Side-chain replacements in a minibinder against peptidase inhibitor family I36

The target was a peptidase inhibitor family I36 protein from Actinoplanes campanulatus, possibly a single domain of it.

Target sequence: MAAVVGVSSPAFAIHQPDPFSCSWNRTFGSGDFLWLKILQTNPSAPWTPLCFVDAGSAWDLNVRSVVGLHTGNNAGIIGSDTVLWAFPKWHDDFTNYGTVRHLTIYS

Starting binder sequence: NEEEEKEAELEAHKKLLEEVAERLGFDIEDAKAEIEEYVEARRNGNPSYTFPYRRKKKKEEEEEEQ

Backbone model:
């Protein structure tokens, strides 16, 4: 039996880039990625970024302890257990979102 | 053509906000007026208007009496 491997392609959904790319974008880049600000209990850093890139909708997220949002060059929707909000580009806040369940980035 | 693309985009964003609200258990009736206000601001070219924060409200009502 021969398997035909289709090359699938690349419709891209919203996803999390690796931590190095996330850190680079925040520290040395333009800051155009979106990131959630995740509360840390380690005293050396009060929070760390969790980045998302590319348009699409992420359902069924379970990102806990979100204490802020940086949207970069992205508009979209964030939904948590307590907040539903359509955010603009270039927004940065320290709002307690709690556990984020949904994120959309518009094209 | 440009008007049609803009209206399609607005409708897609409205639908998605409503779907997120519904699936996450926010009170959709309460959200609808604010979603319409947001869509109208976007239609009028106000990119800085944002849908305000909304606390989650469950419909406590019902026991399943269908």
């Amino acid at each position: 039996m021969a398997a035909v491997v289709g090359v699938s392609s690349p419709a891209f959904a919203i996803h999390q880039p690796d931590p190095f790319s996330c850190s680079w974008n925040r520290t040395f880049g333009s800051g155009d990625f979106l990131w959630l600000k995740i509360l840390q209990t380690n005293p050396s850093a009060p929070w760390t970024p969790l980045c998302f890139v590319d348009a699409g909708s992420a359902w069924d997220l379970n990102v806990r302890s979100v204490v802020g949002l940086h949207t970069g060059n992205n508009a979209g929707i964030i939904g948590s257990d307590t907040v539903l909000w359509a955010f603009p580009k270039w927004h940065d806040d320290f709002t307690n979102y709690g556990t984020v369940r949904h994120l959309t980035i518009y094209s | 053509n440009e008007e049609e693309e803009k209206e399609a985009e607005l409708e897609a964003h409205k639908k998605l906000l409503e779907e997120v609200a519904e699936r996450l258990g926010f009170d959709i009736e309460d959200a609808k007026a604010e979603i319409e206000e947001y869509v109208e601001a976007r239609r009028n070219g106000n990119p800085s208007y944002t849908f305000p924060y909304r606390r989650k409200k469950k419909k406590e009502e019902e026991e399943e009496e269908q």

All structures and binding outcomes described here were predicted by computation, and none was measured.

In the first trial, H13I raised the predicted affinity over that of the starting binder. Both side chains, in binder helix 1, lay against target Y106, but isoleucine offered the ring a wholly nonpolar surface. Binder Y38 also gained a hydrogen bond to Y106 and binder R42 came against it, suggesting a better fit around this tyrosine, although some contacts elsewhere were lost. The variant became the parent sequence, the best design so far and the basis for the next replacement.

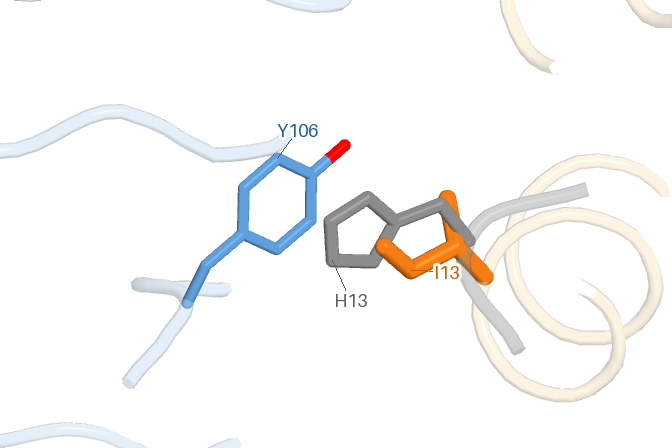
H13I beside target Y106, with the old side chain in gray, the new one in orange and target residues in blue. Each close-up shows one of several predicted models, with close polar atoms joined by dashes; the text goes by what most predictions agree on, which may be fewer bonds.

With R23W, the binder was expected to bind less tightly. The helix 1 arginine had rested against target W59 and formed a salt bridge with target D60. Tryptophan kept the W59 contact and hydrogen-bonded to its backbone, but the lost charge pairing probably mattered more. R23 was retained.

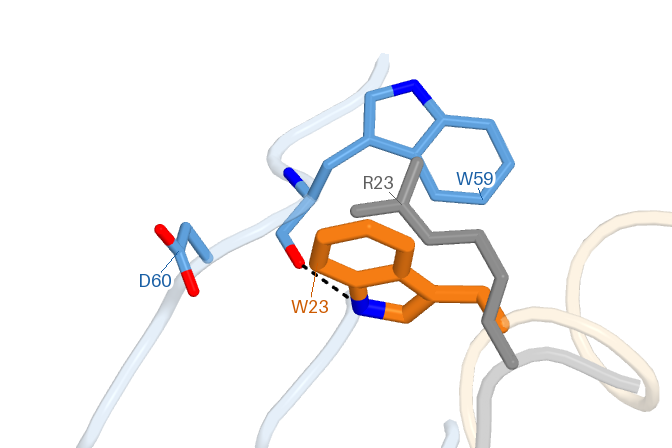
R23W with target W59 and D60.

V20Q was marked by a large fall in predicted affinity and was set aside. The helix 1 valine had sat among target W59, L84 and H102, a largely nonpolar site likely to disfavor a polar amide. The variant could not be placed reliably on the target, so this explanation remained tentative.

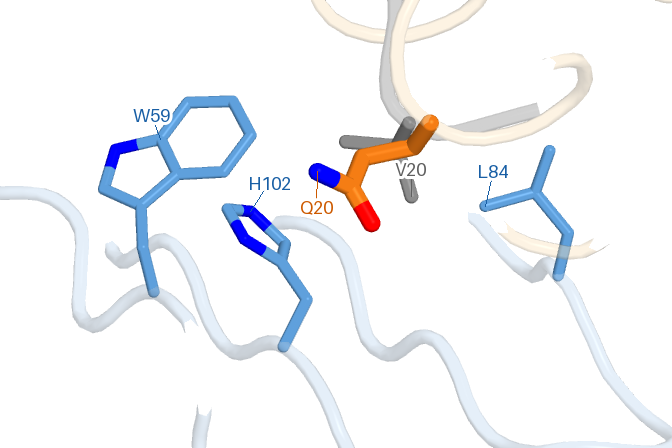
V20Q with target W59, L84 and H102.

The I13L variant's predicted affinity was lower than that of the parent sequence. Leucine only grazed target I77, A86 and Y106, and binder Y38 and R42 lost their hold on Y106. Because the two side chains are isomers, shape appeared to matter beyond hydrophobicity. I13 was kept.

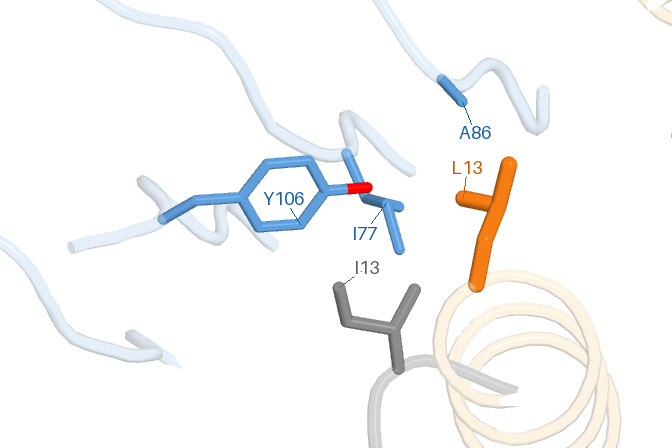
I13L with target I77, A86 and Y106.

With R42V, binding was expected to weaken. The helix 2 arginine had lain against target Y106, whereas valine made no lasting contact with the target, and the hydrogen bond from binder Y38 to Y106 disappeared. The short, branched side chain may have supported this region poorly, and it was not adopted.

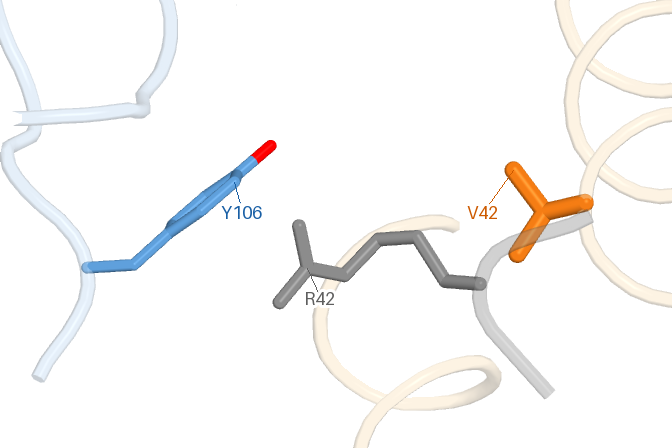
R42V with target Y106.

Y49A registered a rise in predicted affinity and entered the parent sequence. The tyrosine, in a binder loop, had made no persistent target contact, and alanine merely brushed target A86, F87 and P88. Nearby, binder F51 exchanged a hydrogen bond with target W85 for a backbone-to-backbone bond with A86, and binder P52 reached W85. Removing the bulky ring may have let the adjoining binder strand settle differently against the target strand.

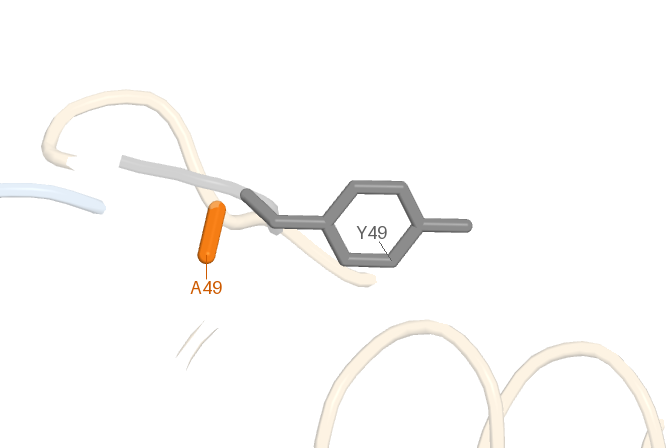
Y49A, with no target residue close enough to be drawn.

The I13M variant's computed affinity fell below that of the parent sequence, and isoleucine stayed. Methionine still met target Y106 and no contact was lost elsewhere, so the contacts did not explain the decline. Like leucine, methionine lacks a branch at the beta carbon, which may matter here.

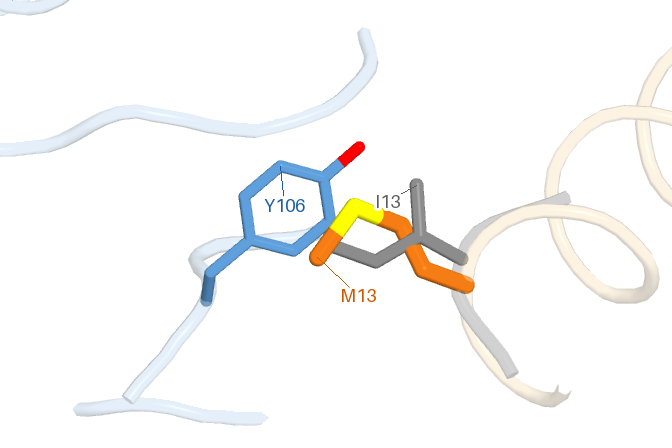
I13M with target Y106.

With P52R, the binder was expected to bind more tightly, and the replacement was carried forward. In the binder strand, proline had touched target W85, while arginine lay along both V83 and W85. Binder T50 gained a hydrogen bond to the backbone of target A86 but lost contact with P88. The longer side chain probably covered more of the target strand, and removing proline may also have eased the backbone geometry.

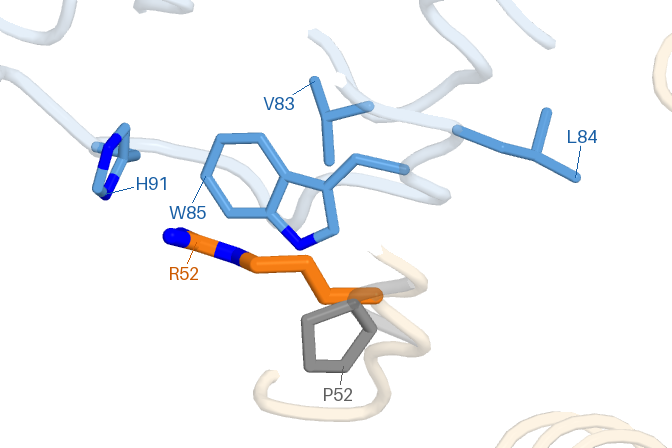
P52R with target V83, L84, W85 and H91.

I13V registered little change in predicted affinity, so the parent sequence stood. Valine preserved the contact with target Y106 and left the other contacts intact. Together with the leucine and methionine results, this suggested a preference for a compact, beta-branched nonpolar side chain.

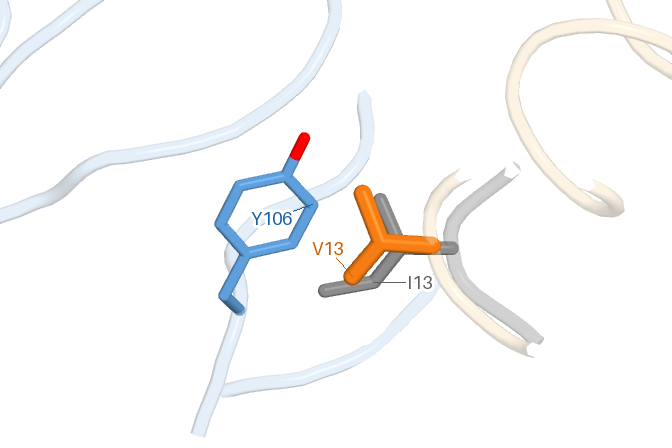
I13V with target Y106.

The R55F variant's predicted affinity was far below that of the parent sequence. Phenylalanine, in the loop after the binder strand, preserved both the backbone pairing and the side-chain contact with target T82, but lost arginine's hydrogen bond to the backbone of target D81. This polar, acidic target loop probably suited a positively charged hydrogen-bond donor better than an aromatic ring. R55 was retained.

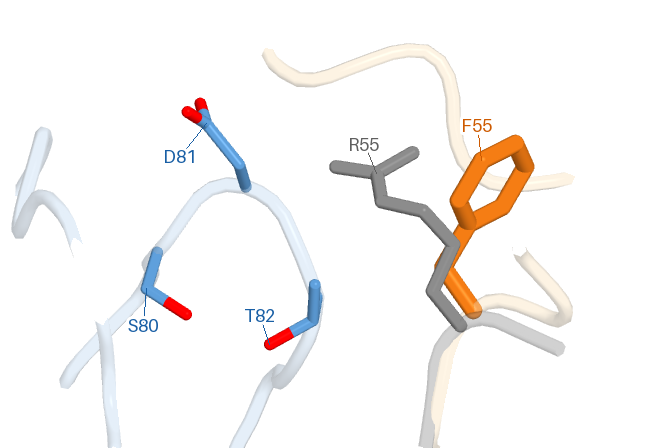
R55F with target S80, D81 and T82.

With V20F, the binder was expected to bind less tightly. Phenylalanine kept the contacts with target W59, L84 and H102 and added I77, while binder R23 and L24 reached H102 and binder L16 lost target T104. The ring may have been too large for the site, shifting helix 1, so added contacts did not mean a better fit. Valine remained.

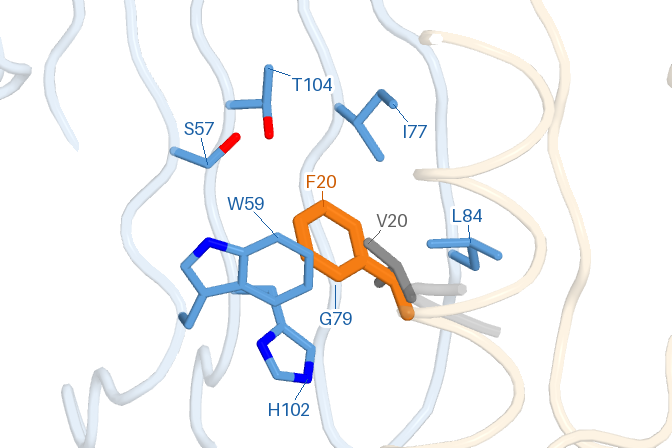
V20F with target S57, W59, I77, G79, L84, H102 and T104.

R42L left the predicted affinity about level and was not adopted. Like valine, leucine gave up the contact with target Y106, but this time the hydrogen bond from binder Y38 survived. The direct arginine contact therefore appeared dispensable. Leucine's greater helix propensity might explain the difference from valine, although the two were tested in different parent sequences.

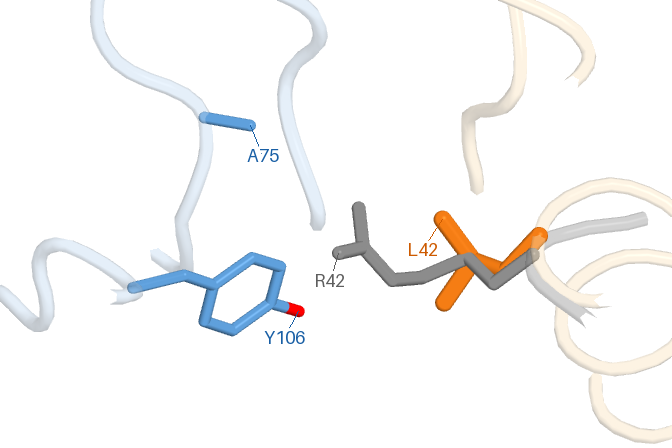
R42L with target A75 and Y106.

The F26W variant's modelled affinity was much lower than that of the parent sequence, which kept F26. In the loop after binder helix 1, both rings contacted target T82, V83 and L84, but with tryptophan, binder R55 lost its hydrogen bond to the backbone of target D81. The larger ring may have crowded this region. The same bond had been lost in the large decline with R55F.

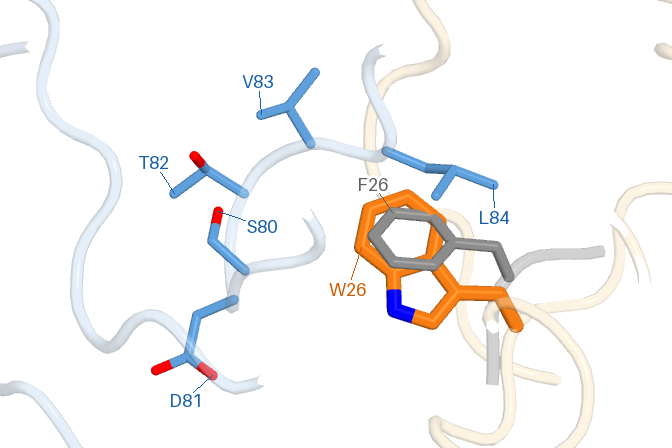
F26W with target S80, D81, T82, V83 and L84.

With E19M, the binder was expected to bind about as tightly as before, and the parent sequence was unchanged. Glutamate and methionine each rested against target W59 from helix 1. The contact probably relied on the aliphatic portion they share, with little contribution from charge.

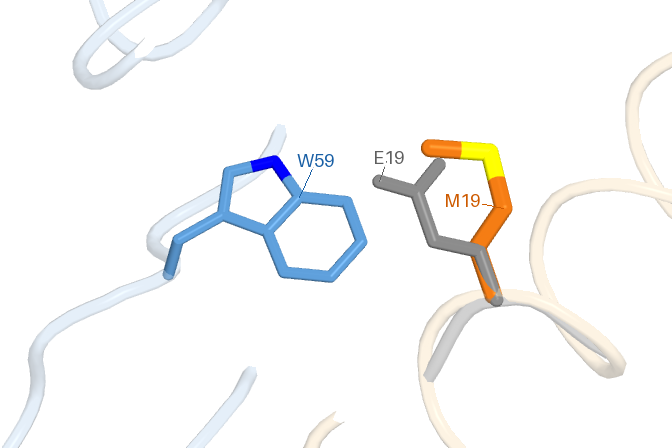
E19M with target W59.

Y38N was marked by a steep drop in predicted affinity and was discarded. The helix 2 tyrosine had contacted target A86 and hydrogen-bonded to Y106. Asparagine, though polar, was apparently too short to do either. Binder L16 also lost target W59, and binder R42 lost Y106, suggesting a wider disturbance.

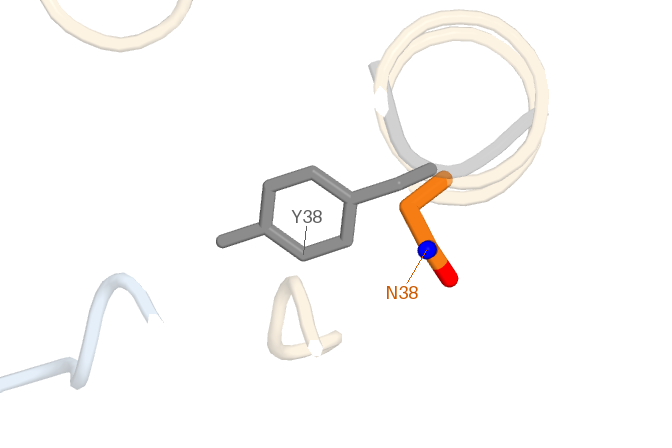
Y38N, with the old binder laid onto the new pose and no target residue close enough to be drawn.

The Y38M variant's predicted affinity was also far below that of the parent sequence, and tyrosine was kept. Methionine made no sustained target contact, binder R42 again left target Y106, and binder T50 lost its bond to the backbone of target A86. Neither a small polar group nor a flexible nonpolar chain seemed able to stand in for a rigid ring with a terminal hydroxyl.

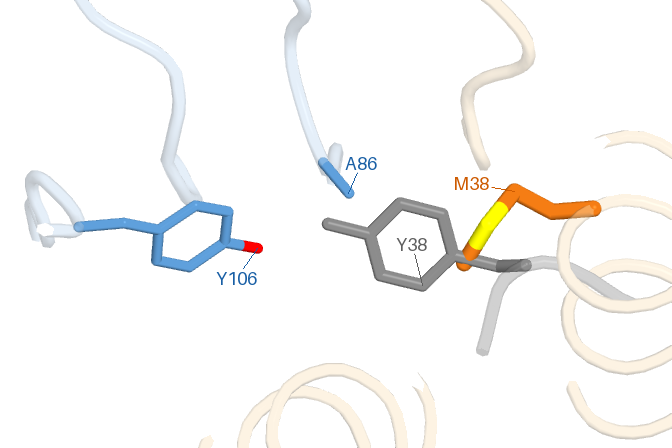
Y38M with target A86 and Y106.

With P47Y, the binder was expected to bind about equally well, and the replacement was not kept. Both residues, in the loop after binder helix 2, only skimmed target P88. Binder T50 traded its hydrogen bond to the target A86 backbone for contact with P88. Position 47 appeared too peripheral for a larger ring to help.

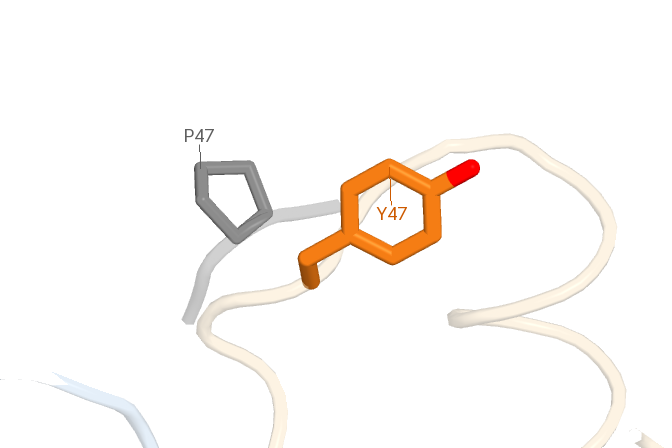
P47Y, with no target residue close enough to be drawn.

The best design overall combined H13I, Y49A and P52R. Its predicted binding was far better than that of the starting binder, and its interface was modelled with confidence.

Final binder sequence: NEEEEKEAELEAIKKLLEEVAERLGFDIEDAKAEIEEYVEARRNGNPSATFRYRRKKKKEEEEEEQ

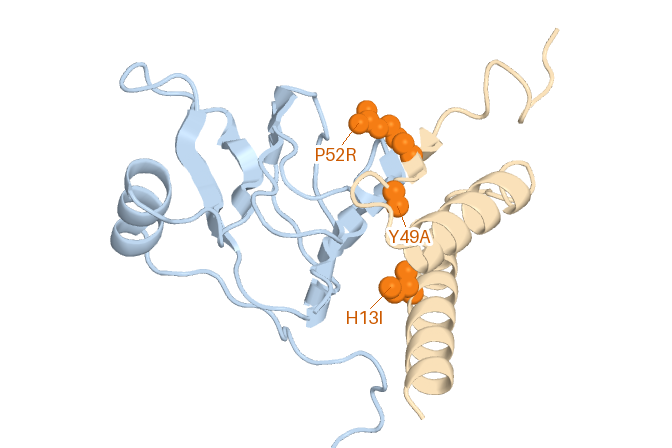
The final complex, with the target in pale blue, the binder in pale orange and the side chains that differ from the start as orange spheres.

The predictions favored closely fitted nonpolar side chains on binder helix 1: isoleucine or valine at position 13 against target Y106, and valine at position 20 among target W59, L84 and H102. Binder L16, L17 and L24 extended this face but were not varied. Next to it, the models favored binder F26 against target T82 to L84, and binder Y38 linking target A86 and Y106. They also favored arginine at binder position 23 for target D60, at 55 for the target D81 backbone, and at 52 along target V83 and W85. A small residue at binder position 49 accompanied backbone pairing of the binder strand, which in the final design ran along target L84 and A86.

Binder positions 19 and 47 tolerated the replacements tried, and position 42 accepted leucine but not valine. The predictions argued against histidine, leucine or methionine at 13, a polar or bulky residue at 20, a larger ring at 26, aromatic substitutes for R23 or R55, and loss of the tyrosine at 38.